User: The target is a bacterial CoA pyrophosphatase.

Target sequence: MLRESAVLVPIFRDAAGELRVVMVHRGSRGAHGGQLAFPGGKHDPEDATLLATALRETREEVGLTTASIEVLAPLPVIETLTTGFRITPFLARIIPPPTWKFQQPEIAGVLEIPLRHLADPATFGEEEWQLPGWAAPARVSFWRVGPHHLWGASYRILRPLLPRLLAGEWTF

Starting minibinder: DERMAMLIEIFEENIDDQLANLTEETIDGMERFLRRVKKVSPIAFVSFLKKIEEHGSKEAMELRKRLLQ

Backbone model:
Amino acid sequence: MLRESAVLVPIFRDAAGELRVVMVHRGSRGAHGGQLAFPGGKHDPEDATLLATALRETREEVGLTTASIEVLAPLPVIETLTTGFRITPFLARIIPPPTWKFQQPEIAGVLEIPLRHLADPATFGEEEWQLPGWAAPARVSFWRVGPHHLWGASYRILRPLLPRLLAGEWTF
Amino acid sequence: DERMAMLIEIFEENIDDQLANLTEETIDGMERFLRRVKKVSPIAFVSFLKKIEEHGSKEAMELRKRLLQ
């Protein structure tokens, strides 16, 4: 049984007219540094909707309030079989604050990633990994974002969305 | 285990290729991997078993048979 969760996909146009997506760098106390992820989290019983979950978690994690958020559309659901979550993403136009105030230690940083950077072919990486016991090499796709690789659930959400954003399907 | 979570996610994206390339020589390794998946994420394991059954090749059905033992 999958547990419900929701994330916000926050987009804004900066002063130079460039579209940017906001992501968090999650902190980790374990063996790995945190991944790049969208703000969001688990549904709580007190959330009236999954959108309410996304908005609550976004406020808690990065301090962005509903006055600065215009939700544009739900996006296709992603399921993470390893953690047992069903993730409902919501596309949003935002007004970013001058300085991000994020919830430490859970959030290690906030990134405003230019969509143009993600669209650059040099940003895309695809490696073939020969894993012990697998019948064929695995293809691992990601985007390079500074010292980070953007991959996994967040990549699965953003990868099909990027061409739609660049084509102007929504106004920001 | 974050490493197994990563491998399961990669496998989900590659399972069709893995099944298409399954041979007598690779089936043992794939069985060992999927038994580790079962231990870490029974939900993922059940999902992968269904895909193995839907693929339906001789090797896929032999793999399924082993995993159900």

Advisor: All structures and outcomes here are computed predictions, not measurements.

User: Does A5H+I10Y+T26F strengthen binding?

Advisor: No, predicted binding gets weaker. In the starting design, our template, A5 touches target T82, I10 sits against W129, W134 and V140, and T26 meets A135. Bulkier rings may crowd these sites, but the variant has no reliable pose to check.

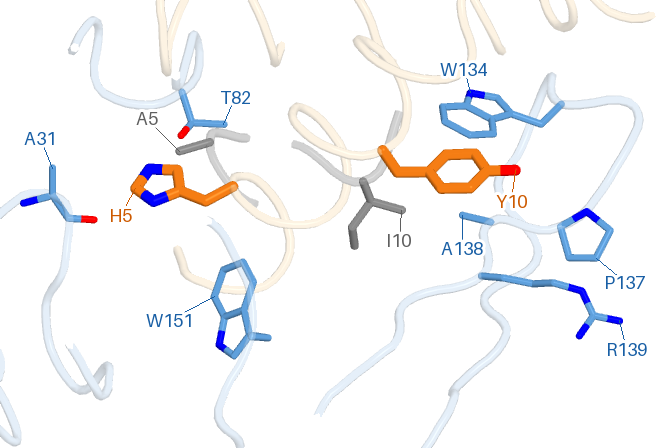
I10Y and A5H near target W134 and T82, with old side chains gray, new ones orange and target residues blue. The close-ups each come from a single predicted structure, whose polar contacts are dashed; only those that persist from model to model count as bonds in the text.

User: Does I8L+E9D+N14D retain less affinity than the template?

Advisor: Yes, far less is predicted, and its placement is uncertain. Binder I8 touches target T82, while E9 and N14 hydrogen-bond to the backbone of A153 and R139. Aspartate shortens E9's reach and removes N14's side-chain donor, either of which could matter.

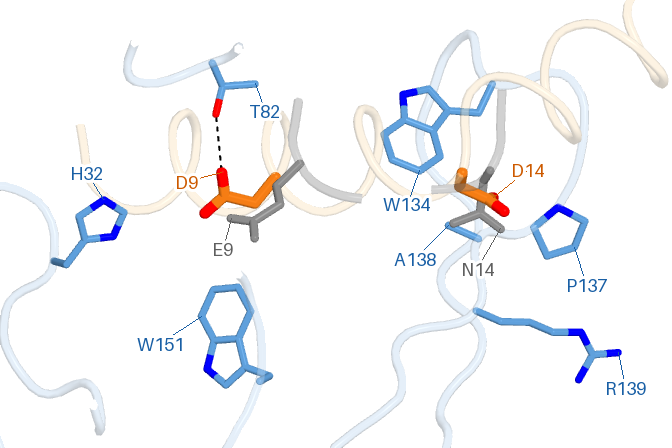
E9D and N14D near target W151, A138 and R139.

User: Is F11W+D17E+T26A favourable or unfavourable?

Advisor: Unfavourable, the prediction says. Template F11 rests on target W134, T26 on A135, and D17 grazes A136. A larger ring at 11 or lost packing at 26 might hurt, though no dependable complex emerges.

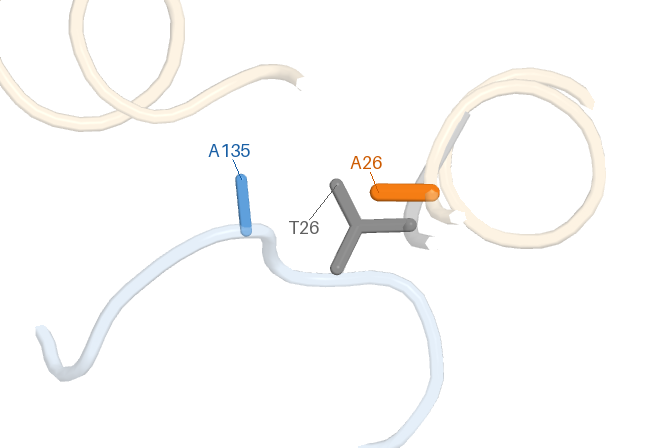
T26A beside target A135.

User: Is I10L+E12L+L22Q predicted to bind more strongly?

Advisor: No, it appears to bind more weakly, without a settled pose. Binder E12 contacts target L81 and L22 brushes A135. Leucine keeps position 10 hydrophobic, but its different branching may fit less well against W134.

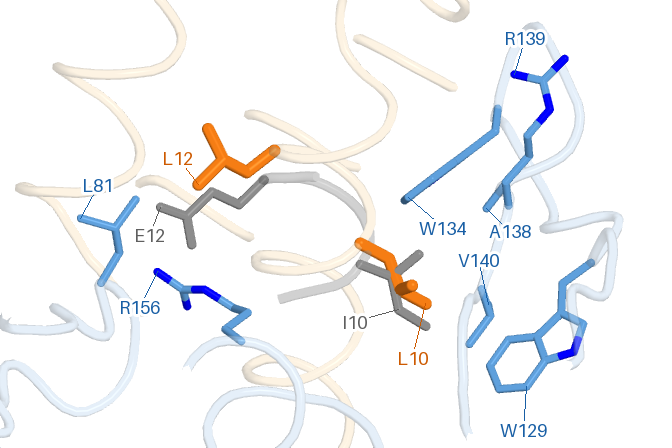
I10L and E12L near target W134, V140 and L81.

User: Does R3Y+F33W+I43R strengthen binding?

Advisor: Yes, predicted binding strengthens, and this becomes the template. R3 had no steady partner, whereas Y3 packs against target H32, Q35 and W151. W33 keeps the contact with W134, and R43 trades packing on L2 for a hydrogen bond to L81's backbone. The binder also shifts toward F85, so no single mutation can take the credit.

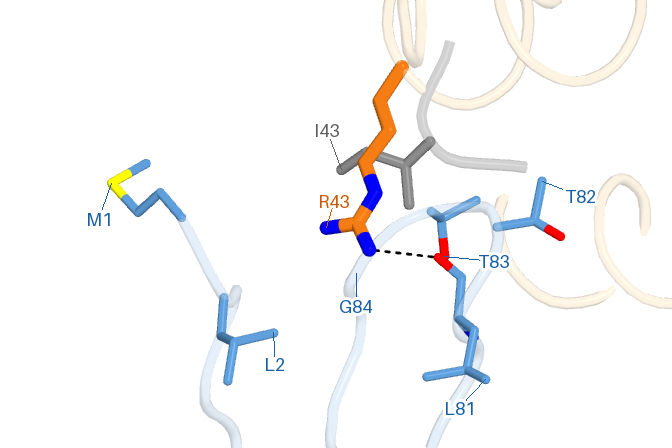
I43R near target L2 and L81.

User: Does N21K+T26E+R43I retain less affinity?

Advisor: Yes, it is expected to retain less. K21 keeps target A136 but loses A135, which E26 still touches. Isoleucine at 43 cannot make arginine's hydrogen bond to L81, and the shifted binder loses Y3's contacts with Q35 and W151. These losses plausibly add up.

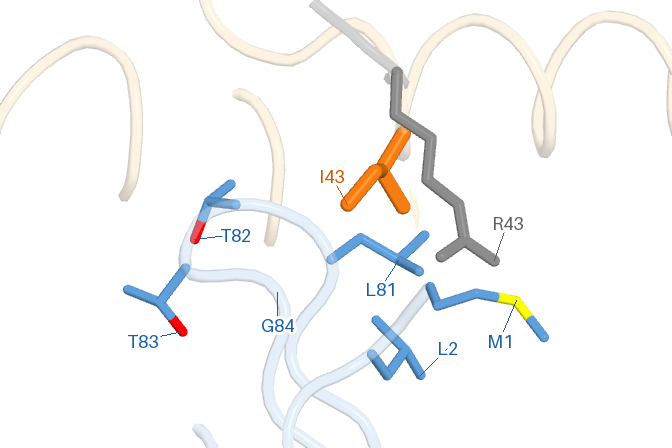
R43I near target M1, L2, L81 and G84.

User: How would you rate E9D+Q18K+M30Q?

Advisor: Strongly unfavourable in the model, with no trustworthy pose. Template E9 forms a salt bridge with target R156, Q18 hydrogen-bonds to the A135 and A136 backbone, and M30 lies against W134. The new side chains may lack the necessary reach, bonding geometry or hydrophobicity.

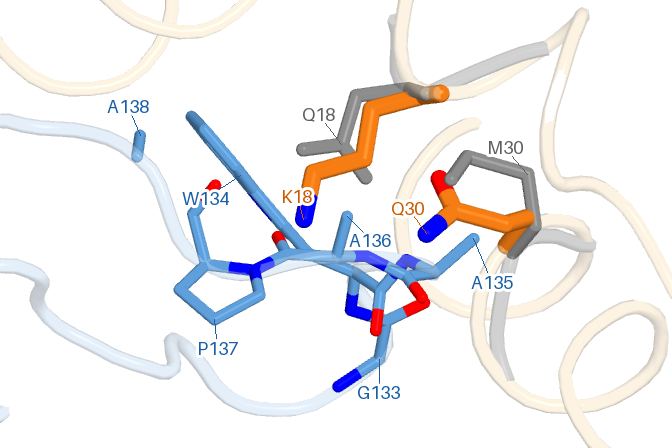
Q18K and M30Q near target W134 to A136, with the variant laid onto the template's pose.

User: Is E2R+I10M+F11I predicted to bind more strongly?

Advisor: No, it appears much weaker and cannot be placed with confidence. The charge reverses at binder position 2, which contacts target F85 and I87. I10 and F11 both meet W134, so hydrophobicity alone may not be enough there.

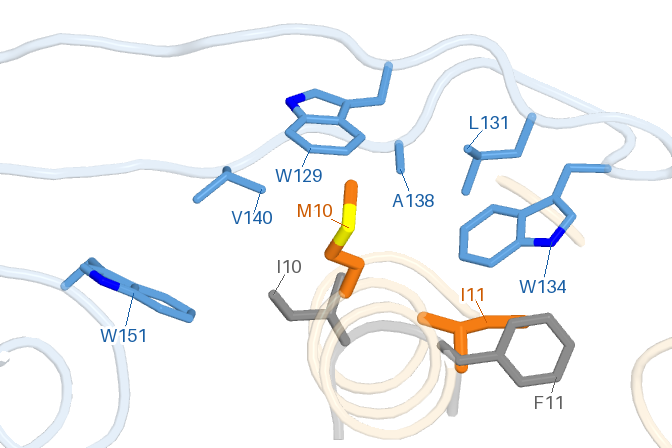
I10M and F11I around target W134.

User: Does Y3F+E12N+L22Y strengthen binding?

Advisor: No, computed binding gets much weaker. The pose shifts: position 3 leaves target H32, Q35 and W151 for W129, position 12 moves from T82 to L81, and Y22 still only skims A135. These contacts do not explain so large a drop.

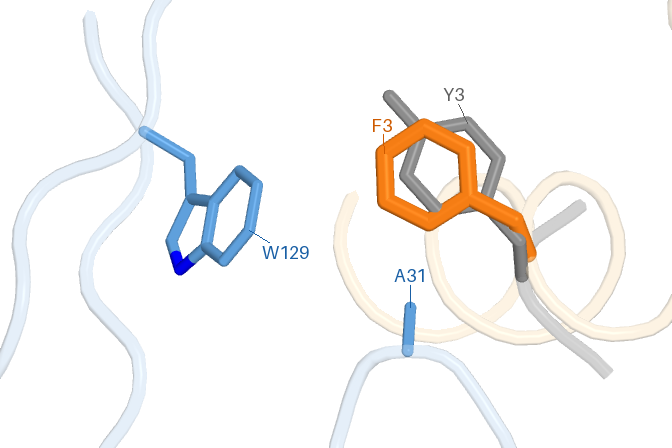
Y3F near target A31 and W129, with the old binder laid onto the new pose.

User: Does L7T+F11Y+R43L retain less affinity?

Advisor: Yes, far less in the prediction. As the binder shifts, T7 keeps target L131 but loses W151, and Y11 stays on W134. L43 touches M1 instead of bonding to L81. Added polarity against the hydrophobic patch may contribute.

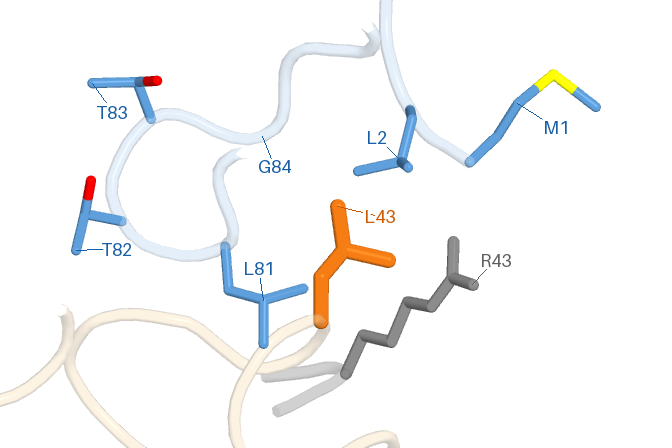
R43L near target M1 and L81.

User: Is I10K+M30E+W33Y favourable or unfavourable?

Advisor: It is predicted to be very unfavourable, and the docking is unresolved. All these template residues pack against target W134. Burying new charges beside that ring is probably costly, and tyrosine offers less surface than tryptophan.

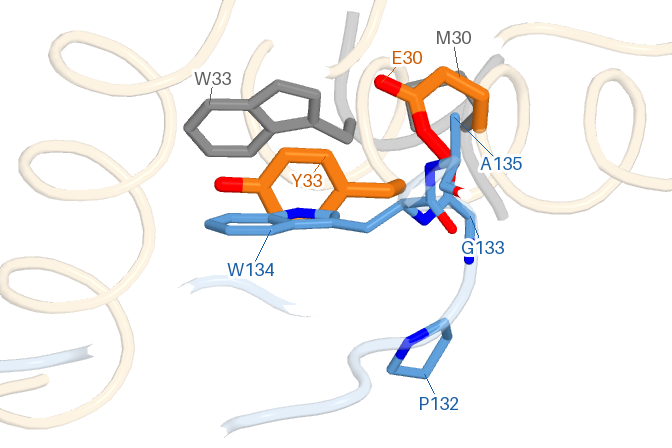
M30E and W33Y near target G133, W134 and A135.

User: Is E9S+Q18Y+T26Y predicted to bind more strongly?

Advisor: No, it appears far weaker and docks differently. S9 loses the salt bridge to target R156. Y18 leaves W134 to A136 and hydrogen-bonds to H25 and H148, while Y26 moves from A135 to H32. The new contacts apparently cannot replace the old ones.

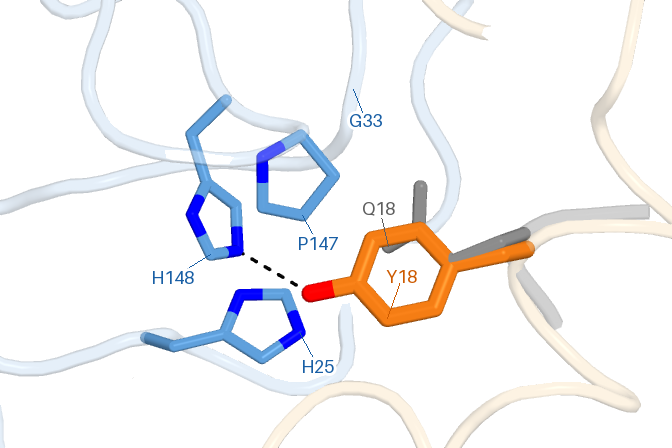
Q18Y near target H25, P147 and H148, with the old binder laid onto the new pose.

User: Does I10V+F11V+A44L strengthen binding?

Advisor: No, modelled binding falls sharply, leaving no credible pose. The valines have less surface to offer target W134, and leucine adds bulk where A44 grazes T82 and T83. Either a gap or crowding could be responsible.

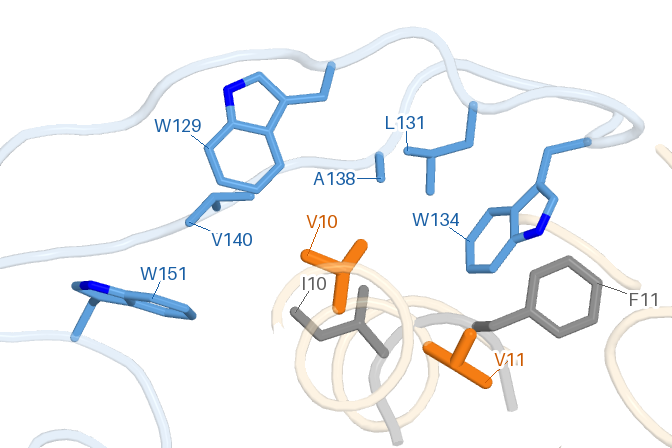
I10V and F11V around target W134.

User: Does T26K+S47V+K51F retain less affinity?

Advisor: No, it is predicted to hold far more, and it becomes the template. K26 keeps the packing on target A135 and adds a hydrogen bond to its backbone. S47 and K51 had no steady partners, but V47 now meets L81 and T82, and F51 meets L81. Covering that leucine with nonpolar groups plausibly helps, although the pose also shifts, bringing binder M6 and L7 onto W129.

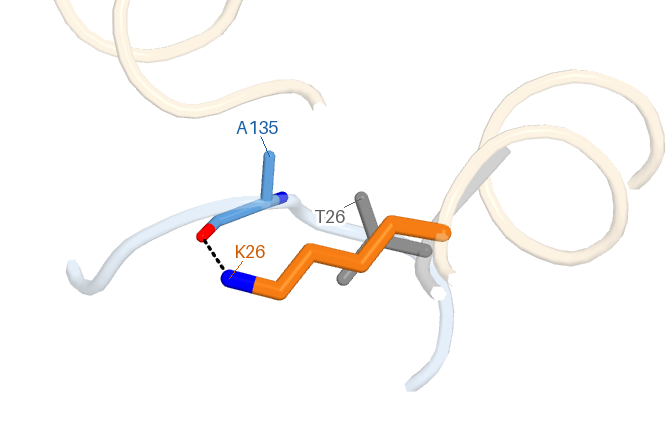
T26K beside target A135, with the old binder laid onto the new pose.

User: How would you rate E2Q+R43W+F48E?

Advisor: Strongly unfavourable by prediction, with an uncertain pose. Template E2 hardly reaches the target, but R43 now lies along T82 to G84, and F48 against T82. A rigid indole and a new charge may both suit that loop poorly.

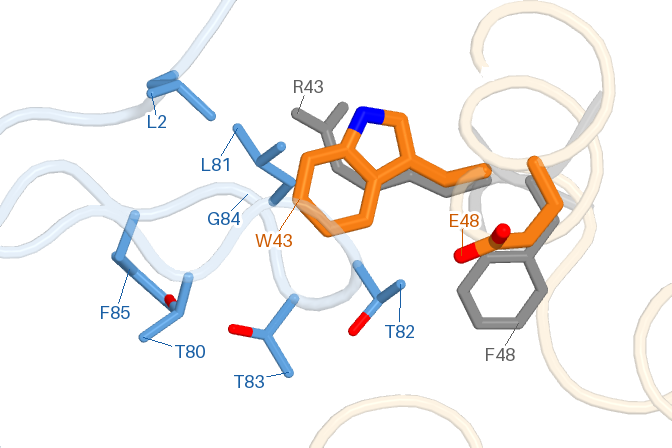
R43W and F48E near target T82 to G84, with the variant laid onto the template's pose.

User: Is M6P+N14I+Q18N predicted to bind more strongly?

Advisor: No, it appears much weaker and finds no convincing position. Binder M6 packs against target W129 and W151, and proline could distort its helix. I14 cannot make N14's side-chain bond to R139, and N18 may fall short of the A135 and A136 backbone.

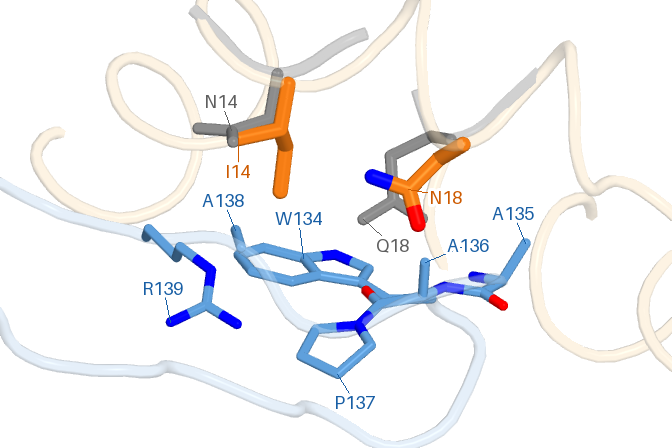
Q18N and N14I near target A135 to R139, with the variant laid onto the template's pose.

User: Does N14A+N21E+R43S strengthen binding?

Advisor: No, predicted binding weakens. A14 still touches target A138 but loses the hydrogen bond to R139, and S43 only brushes T82. E21 keeps A135 and A136, so the shortened side chains are the likelier causes.

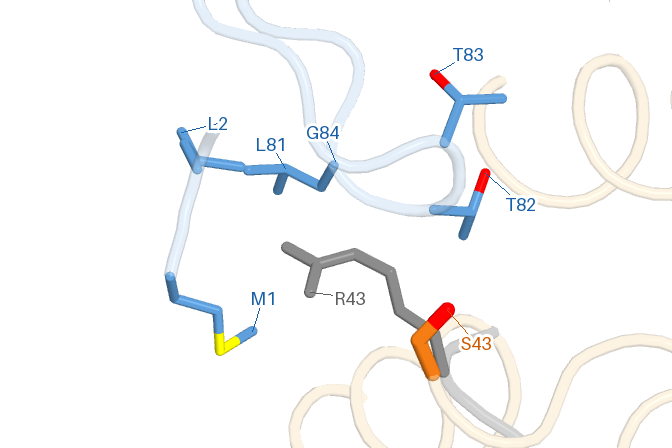
R43S near target T82, T83 and G84.

User: Does Y3I+F11V+N21M retain less affinity?

Advisor: Yes, less is expected. I3 loses target W129, M21 keeps A136 but loses A135, and V11 still touches W134 while binder Q18 no longer does. Thinner coverage of the tryptophans may explain it.

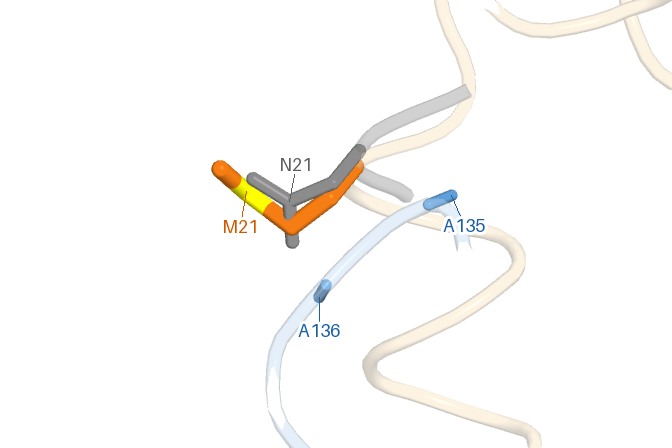
N21M beside target A135 and A136.

User: Which design is best overall, and what does this target want?

Advisor: The best carries R3Y+T26K+F33W+I43R+S47V+K51F. It has a confidently modelled interface and is predicted to bind far better than the start.

Final sequence: DEYMAMLIEIFEENIDDQLANLTEEKIDGMERWLRRVKKVSPRAFVVFLKFIEEHGSKEAMELRKRLLQ

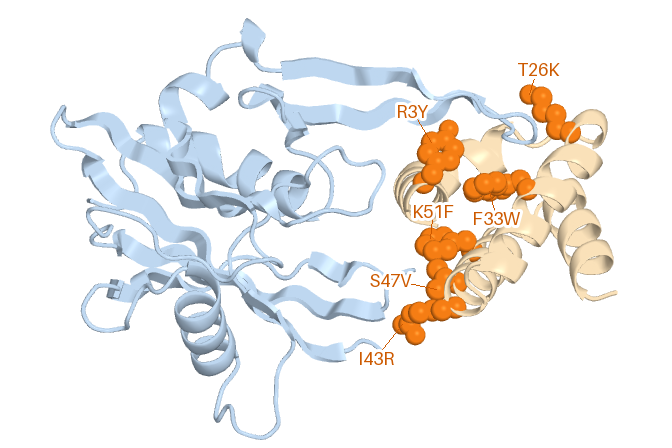
The final complex, with the target pale blue, the binder pale orange and side chains changed from the start as orange spheres.

Mutations always came in groups, so preferences at single positions are inferences. The predictions favour hydrophobic and aromatic cover for target W129, W134 and W151, supplied by binder Y3, M6, L7, I10, F11, M30 and W33. Shape seems important, as every variant replacing I10 or F11 fares worse.

Along target A135 to R139, they favour polar side chains that reach the backbone: binder N14, Q18 and K26, with N21 packed alongside. At target L81 to G84, they favour nonpolar V47, F48 and F51, the long side chain of R43, and hydrogen bonding from E12.

The predictions argue against new charges beside W134, proline in the first helix, shortening E9 or R43, and giving up hydrogen bonds to the target's backbone.